The target was a plastocyanin-like domain-containing protein from Janthinobacterium.

Target sequence: MALAIAQRKIADKPLTVRIKQHDTITLDWTTDEIVNIHLHGYDQLLTVKPGETNAMRINAAVQGRFPVSAHGYGAQAEGKGKQHKHHRETPLMYLEVLPR

Starting nanobody, numbered sequentially along the chain: EVQLVESGGGLVEAGGSLRLSCVASGLTYRLQYLAWFRQVPGQEREFVSHINSIGGSTYYADSVKGRFTISRDNAKNAMYLQMNELKPDDTAVYYCAADEDVNVNPDLKEYIEFWGQGTQVTVSS

A model of the two together, with the target as the first chain:
């Protein structure tokens, strides 16, 4: 599944992608600026760079609804500027793993 | 209030073709998932085909693959099902279905938010 991040979102609102437990899915990420993304629950971290496609492969063993959040854009994603702030990550989407 | 209206059903001889249309109205947002289901009386709704907005991916039930083609027109908020080489076993009420969110697995019908009223397709031998 191809997911393009443009202007720090992938759709007009955060959307949910629904799969069933034990499905395998690959999310192929692209972006207009460097970004660090995090799939909660499966603890997957990925840096996505402009001009590259970066794959996130999920074997959905655990049921639930898991945000995919951006942890930083641009210079922040490159490790510049270190702030020990409490962040509220803005979800790009949710992965929802439903019972079989 | 989202409303889905199917059209294009009817009576056709085996081996013939029909084109179903589904037009969505009342939208203030783009639907990400569009699908066709069908139902024979006394049976559960059966998945036929879906199309997702993101990635443009299509999927078909094995029983219709190679004979049916799903497409969408986002400017018209419309979805189409071209049905070729129709068989008596294709006789059913065909339902348009839609969701604001993406459904990857074709068996997720209980999570689909919007349904049309259905259009009858009858294939005579």
């Amino acid at each position: 599944m191809a997911l393009a991040i443009a202007q720090r979102k992938i759709a007009d609102k955060p959307l949910t992608v629904r799969i069933k437990q034990h499905d395998t899915i690959t999310l192929d990420w692209t972006t207009d600026e460097i970004v660090n993304i995090h799939l909660h629950g499966y603890d997957q971290l990925l840096t996505v760079k402009p001009g590259e496609t970066n794959a996130m492969r999920i074997n959905a063993a655990v049921q639930g609804r898991f945000p995919v959040s951006a942890h930083g854009y641009g210079a922040q994603a490159e490790g510049k500027g270190k702030q020990h702030k409490h962040h509220r990550e803005t979800p790009l989407m949710y992965l929802e793993v439903l019972p079989r | 209030e989202v409303q889905l209206v199917e059209s294009g059903g009817g009576l056709v001889e085996a081996g013939g073709s029909l084109r179903l249309s589904c037009v969505a109205s009342g939208l203030t947002y783009r639907l990400q998932y569009l699908a066709w289901f069908r139902q024979v009386p006394g049976q559960e709704r059966e998945f036929v085909s879906h199309i997702n907005s993101i990635g443009g991916s299509t999927y078909y039930a094995d029983s219709v693959k190679g004979r049916f083609t799903i497409s969408r027109d986002n400017a018209k908020n419309a979805m189409y099902l071209q049905m070729n080489e129709l068989k008596p076993d294709d006789t059913a009420v065909y339902y348009c279905a839609a969701d604001e969110d993406v459904n990857v697995n074709p068996d997720l019908k209980e999570y689909i938010e919007f349904w049309g009223q259905g259009t009858q397709v009858t294939v005579s031998s």

All structures and binding effects described here were inferred by computation rather than observed.

Round 1 introduced V102Q+L108W into the binder's CDR3. The predicted outcome was a decline in binding. Val102 had packed against the target's Met1, Leu15 and Val17 while pairing its backbone with Thr16 and Arg18, and the binder's Leu108 had rested on target Arg18, Lys20 and Leu98. The variant could not be placed reliably, so neither mutation could be singled out.

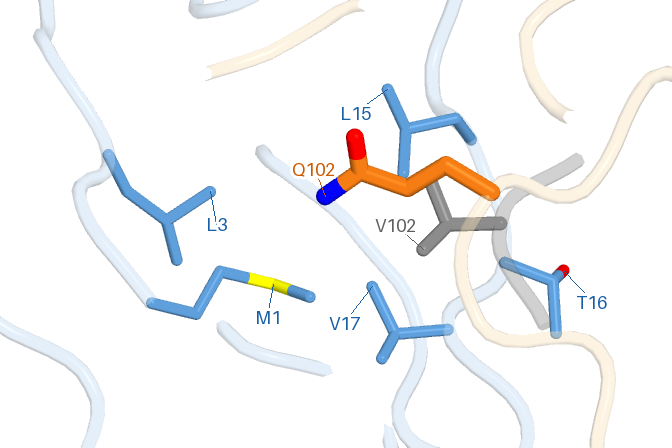
V102Q overlaid on the earlier pose near target Met1, Leu15 and Val17, with the old side chain gray, the new one orange and the target blue. Each close-up shows one of several predicted models, with close polar atoms joined by dashes; the text counts only contacts that most of the models share.

In round 2, the modelled interaction suffered with V102T, and again no dependable pose emerged. Threonine has nearly the shape of valine but replaces a methyl group with a hydroxyl. The target's Met1, Leu15 and Val17 offer little side-chain hydrogen bonding, which suggested that this position needed a nonpolar residue. The starting design remained the current lead.

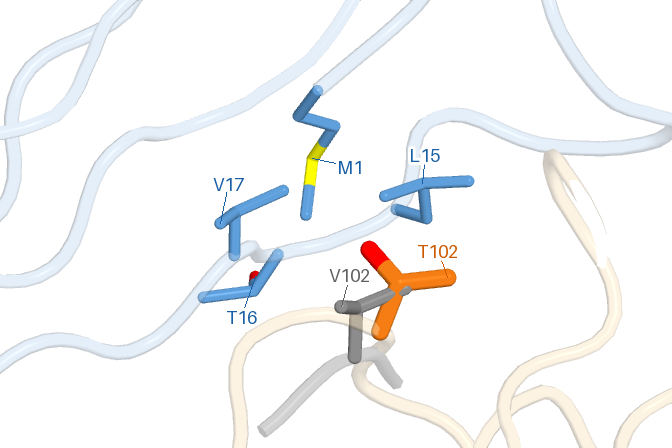
V102T overlaid on the earlier pose near target Met1, Leu15, Thr16 and Val17.

With N105D in round 3, the binder was predicted to bind much more tightly. Asn105 had packed on the target's Lys20 and hydrogen-bonded to its Asp23. Aspartate kept the packing and formed a salt bridge with target Arg100, while the binder's Gln32 gained contact with target Leu15. The basic neighbors probably outweighed repulsion from Asp23. This variant became the current lead.

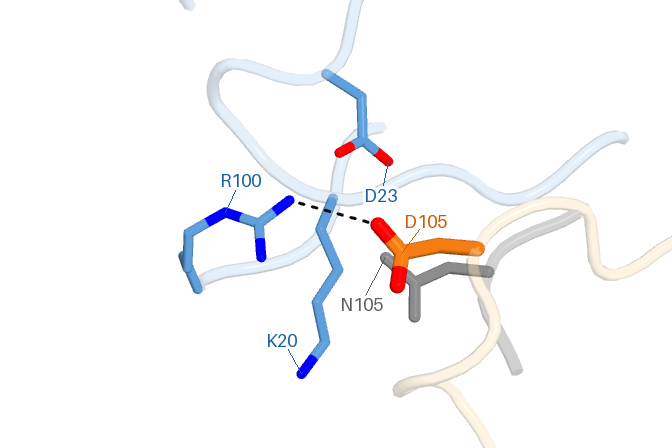
N105D beside target Lys20, Asp23 and Arg100.

Round 4 introduced R30S+N52L, in CDR1 and CDR2. The computed outcome was an improvement. Arg30 had sat close to the target's like-charged Lys13, whereas serine hydrogen-bonded to target Asp12. Leu52 only grazed target Met1, where asparagine had made no lasting contact. The binder's Tyr29 and Ile54 also gained packing on target Lys13 and Leu3, respectively. Relief of repulsion was a plausible cause, though untested alone, and both mutations were carried forward.

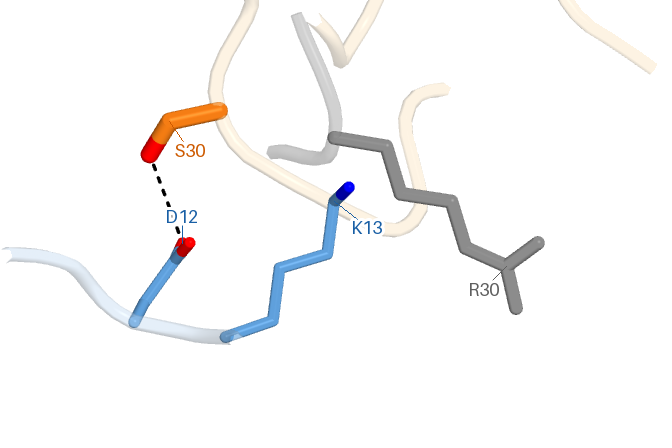
R30S beside target Asp12 and Lys13.

In round 5, the predicted interaction suffered greatly with D105Y+D107Y. Tyr105 gave up the salt bridge to the target's Arg100 and merely brushed its Asp23, while Tyr107 lost the aspartate's packing and backbone hydrogen bond with target Lys20. Large, uncharged rings seemed poorly suited to this charged patch.

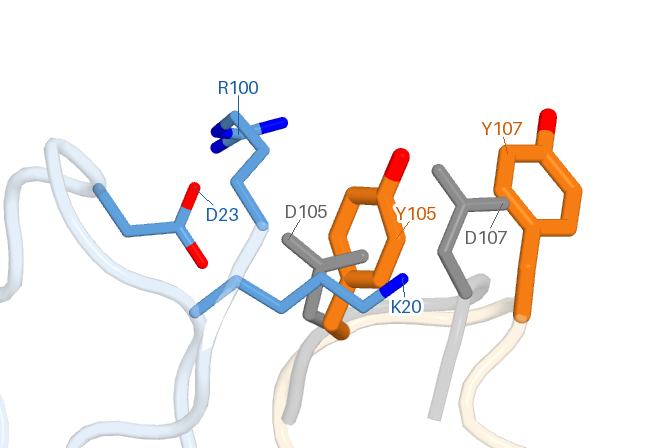
D105Y+D107Y near target Lys20, Asp23 and Arg100.

With S53R+D101A+L108P in round 6, the binder was expected to bind more tightly. Ala101 kept the packing on the target's Thr16 but lost aspartate's hydrogen bond to it and salt bridges to target Lys13 and Arg18. The binder's Glu100 engaged Lys13 instead, and its Asp105 traded the bridge to target Arg100 for a hydrogen bond to the backbone of target Lys20. Pro108 gave up leucine's packing, and position 53 made no steady contact before or after. The contacts did not readily explain the gain, but all three mutations entered the current lead.

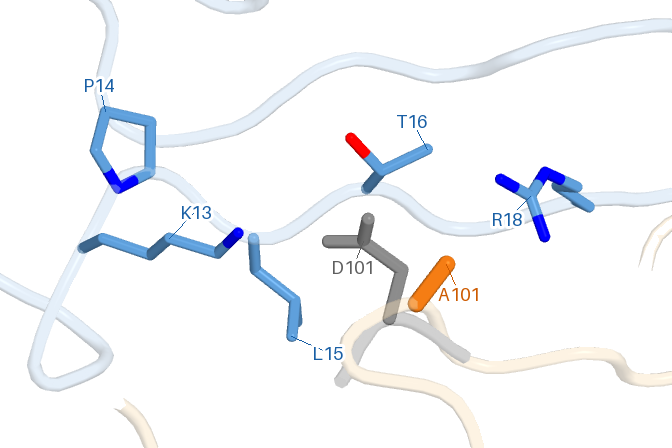
D101A near target Lys13, Thr16 and Arg18.

Round 7 introduced Y29L+I54L+D99M. The predicted outcome was a large decline. In the current lead, Tyr29 lay against the target's Asp12 and Lys13, Ile54 touched its Leu15, and Asp99 formed a salt bridge with its Arg18. The mutations removed a ring, reshaped a hydrophobic contact and erased a charge, but with no trustworthy pose their effects could not be separated.

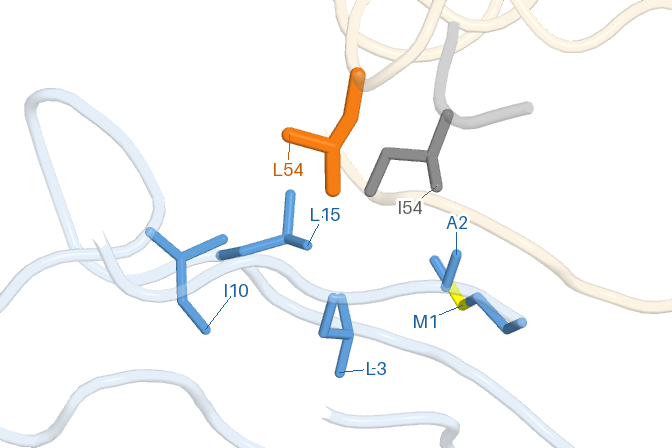
I54L near target Met1, Leu3, Ile10 and Leu15.

In round 8, the computed interaction was essentially unaffected by the reversion A101D. Aspartate regained its salt bridges to the target's Lys13 and Arg18 and its hydrogen bond to the backbone of Thr16. However, the binder's Glu100 lost Lys13, and its Val102 lost target Leu15. These exchanges apparently cancelled, suggesting that the gain in round 6 owed more to the other mutations. The current lead kept alanine.

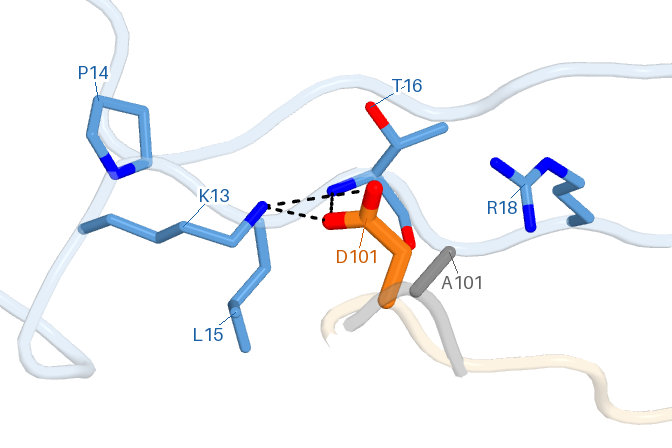
A101D near target Lys13, Thr16 and Arg18.

With D105K in round 9, the binder was predicted to bind less tightly. Lysine packed on the target's Asp23 without forming a salt bridge, and lost the packing and hydrogen bond with target Lys20. Although the reversal removed a like-charge pairing with Asp23, a short acidic side chain apparently suited the neighborhood of Lys20 better.

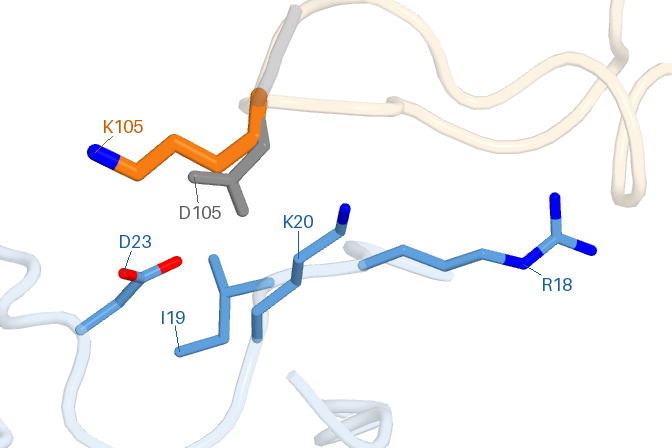
D105K near target Lys20 and Asp23.

Round 10 introduced Y29H+D105L+Y111M. The modelled outcome was a steep decline. His29 lost contact with the target's Asp12 and Lys13, and the binder's Ser30 lost its hydrogen bonding to Asp12. Leu105 let go of target Lys20, while Met111 kept the packing on target Leu98 but not the backbone hydrogen bond to Arg18. Both CDR1 and CDR3 lost contacts, leaving the blame unassigned.

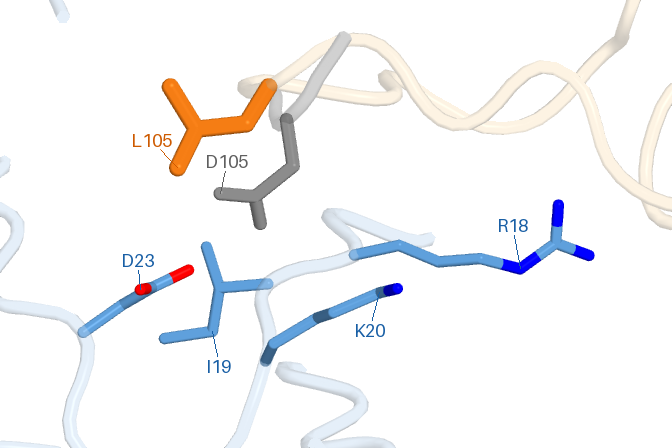
D105L near target Lys20 and Asp23.

In round 11, the predicted interaction suffered badly with Y29R+I54V+V104P. Arg29 made a salt bridge to the target's Asp12, but the binder's Ser30 lost its bonds there. Val54 still touched target Leu15 and added Ile10. Pro104 packed on target Val17 and Ile25 instead of Ile19 and lost valine's backbone pairing with Arg18. Proline has no amide hydrogen to donate, so it may have disrupted the pairing along this target strand.

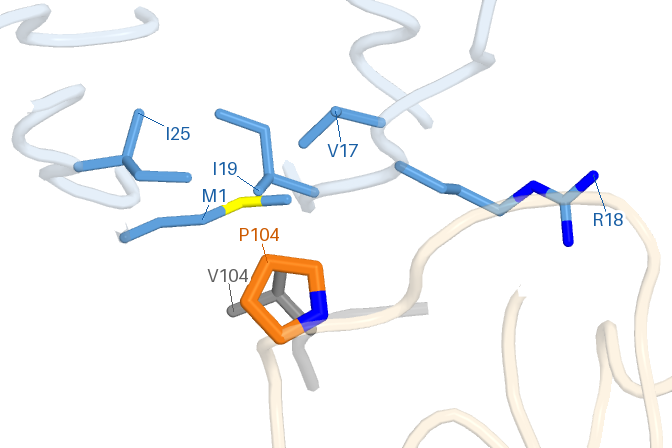
V104P near target Val17, Arg18, Ile19 and Ile25.

With Y29F+D107Y in round 12, the binder was expected to bind far less tightly. Phe29 hardly reached the target's Asp12, and the binder's Ser30 again lost its hydrogen bonding. Tyr107 made no lasting contact, but the aspartate had by then only skimmed target Lys20. This hinted that the hydroxyl of Tyr29 mattered, although an effect of D107Y could not be excluded.

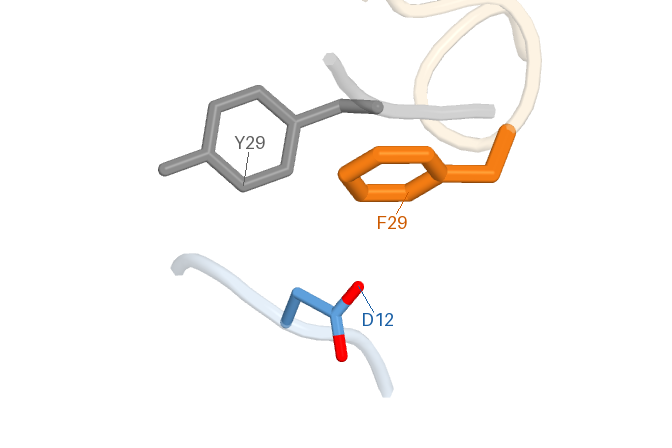
Y29F near target Asp12, with the old binder overlaid on the new pose.

Round 13 introduced Y29W alone. The predicted outcome was a large decline. Tryptophan made no steady target contact, the binder's Ser30 lost target Asp12, and its Glu100 lost its packing on target Lys13. The same losses had accompanied histidine, arginine and phenylalanine at position 29. Tyrosine's particular shape and polar tip therefore seemed to seat the neighboring residues against this target loop.

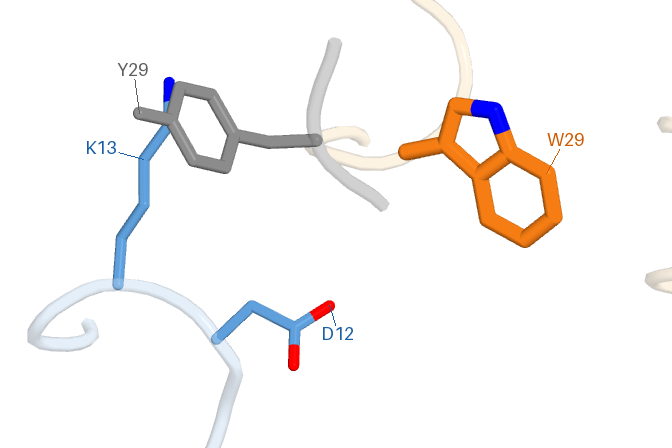
Y29W near target Asp12 and Lys13.

In round 14, the computed interaction suffered with N103I+Y111L. Asn103 had hydrogen-bonded to the target's Arg18, which isoleucine's nonpolar side chain only grazed. Leu111 kept the backbone hydrogen bond to Arg18 but packed on target Arg18 and Lys20 rather than Leu98. A new salt bridge between binder Asp105 and Lys20 evidently did not compensate.

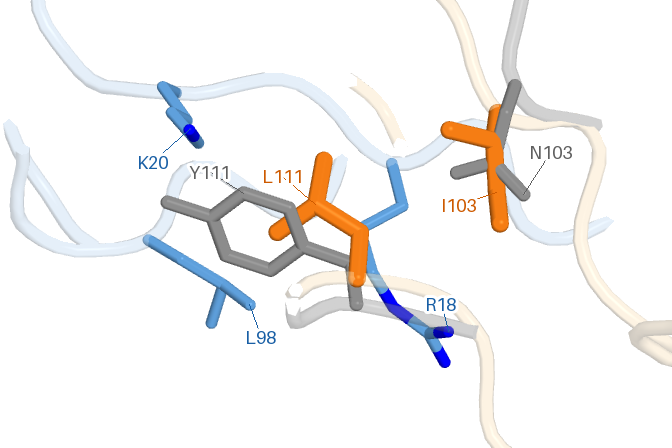
N103I+Y111L near target Arg18, Lys20 and Leu98, with the old binder overlaid on the new pose.

With A101D+I112A in round 15, the binder was predicted to bind less tightly. Asp101 made the same exchange of contacts as in round 8, and position 112 had no steady target contact before or after. Because A101D alone had been neutral, I112A was the likelier cause. The contacts did not explain why, though isoleucine may have supported the shape of CDR3.

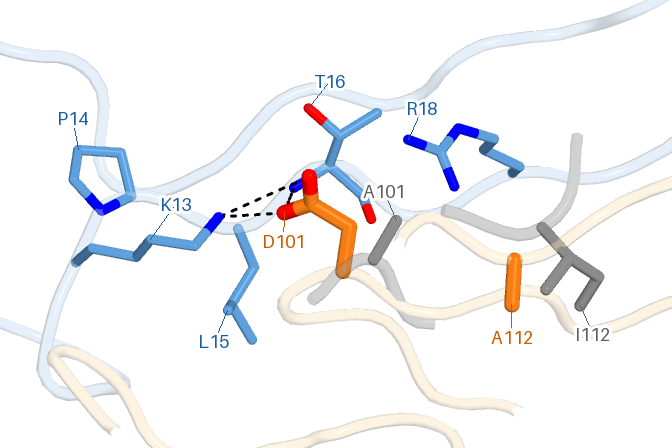
A101D+I112A, viewed near target Lys13, Thr16 and Arg18.

Round 16 introduced S30E+A101K+D107E. The modelled outcome was a sharp decline. Glu30 replaced serine's hydrogen bonding with a negative charge beside the target's Asp12. Lys101 reached target Glu96 in a salt bridge but also approached the positive Arg18 and Arg65, while Glu107 made no lasting contact. Repulsion at positions 30 and 101 may have contributed.

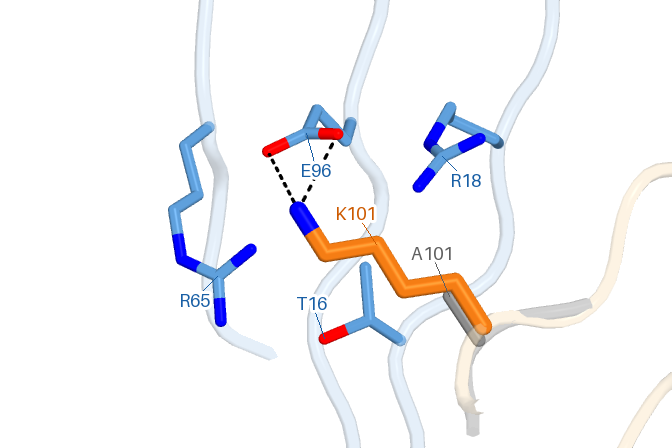
A101K near target Thr16, Arg18, Arg65 and Glu96.

In round 17, the predicted interaction was largely unaffected by Y111L, and the current lead kept tyrosine. Leucine packed on the target's Arg18, giving up the contact with Leu98 and the backbone hydrogen bond to Arg18. This tolerance pointed to N103I, with its lost hydrogen bond, as the likelier source of the decline in round 14.

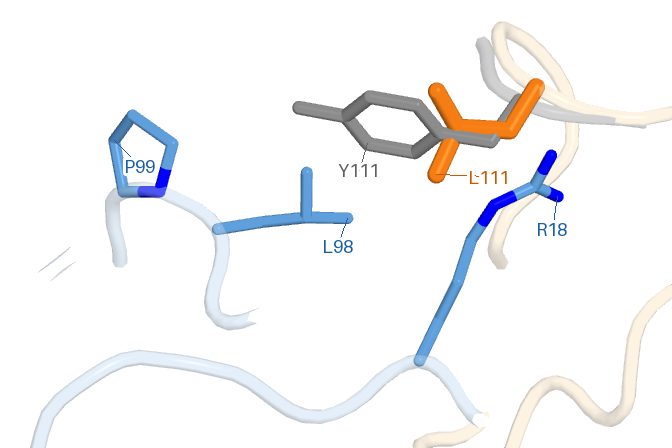
Y111L near target Arg18, Leu98 and Pro99.

With S30I+I54S in round 18, the binder was expected to bind much less tightly. Ile30 lost serine's hydrogen bonding to the target's Asp12, and Ser54 lost isoleucine's packing on target Leu15. The binder's Tyr29 also came away from Asp12 and Lys13. A nonpolar residue now occupied a polar site and a polar residue a nonpolar one, so either mismatch could have been responsible.

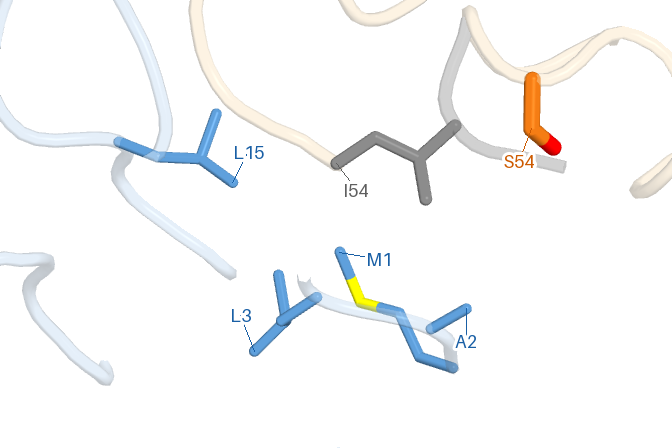
I54S near target Met1, Leu3 and Leu15.

Round 19 introduced A101W. The predicted outcome was a large decline, and the variant could not be positioned with confidence. Alanine had fitted against the target's Thr16, and aspartate had served about equally well. Tryptophan was probably too bulky for a position so close to the paired backbones.

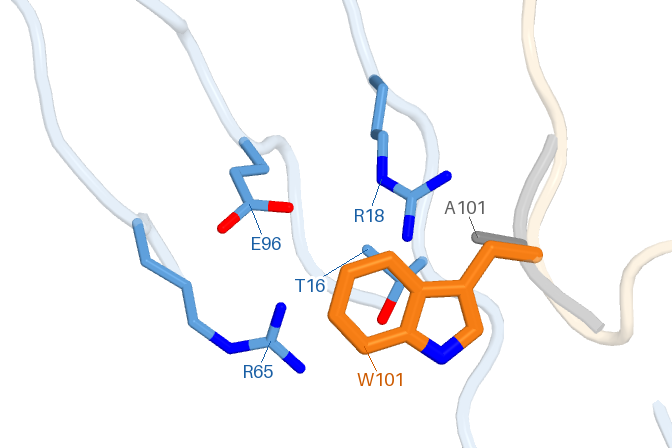
A101W near target Thr16, Arg18, Arg65 and Glu96.

The best design overall was the one from round 6, carrying R30S+N52L+S53R+D101A+N105D+L108P. It was predicted to bind far better than the starting nanobody, with a confidently modelled interface.

Final sequence: EVQLVESGGGLVEAGGSLRLSCVASGLTYSLQYLAWFRQVPGQEREFVSHILRIGGSTYYADSVKGRFTISRDNAKNAMYLQMNELKPDDTAVYYCAADEAVNVDPDPKEYIEFWGQGTQVTVSS

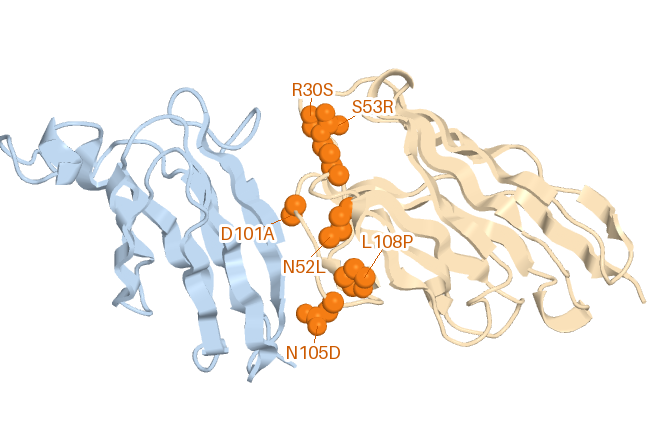
The final complex, with the target pale blue, the binder pale orange and the side chains that differ from the start as orange spheres.

The predictions favored a binder whose CDR3 paired its backbone, through Val102 and Val104, with the target strand at Thr16 and Arg18. Position 102 needed a nonpolar side chain against target Met1, Leu15 and Val17, and position 101 a small one, either alanine or aspartate. Aspartate was preferred at binder position 105, beside target Lys20, and hydrogen-bonding asparagine probably at 103. The binder's Asp99 and Glu100 supplied acidic partners for target Arg18 and Lys13, and its Ile54 a hydrophobic one for Leu15, though none was tested alone. In CDR1, the models favored Tyr29 and a small, polar Ser30 against the target's Asp12 and Lys13. Binder position 111 accepted tyrosine or leucine.

The clearest things for the binder to avoid were replacing Tyr29, polarity at 102, bulk at 101 and positive charge at 105. Combined mutations also cautioned against proline at 104, a charged or hydrophobic residue at 30, and shortening Ile112. A new salt bridge did not ensure better predicted binding when neighboring contacts were lost along the way.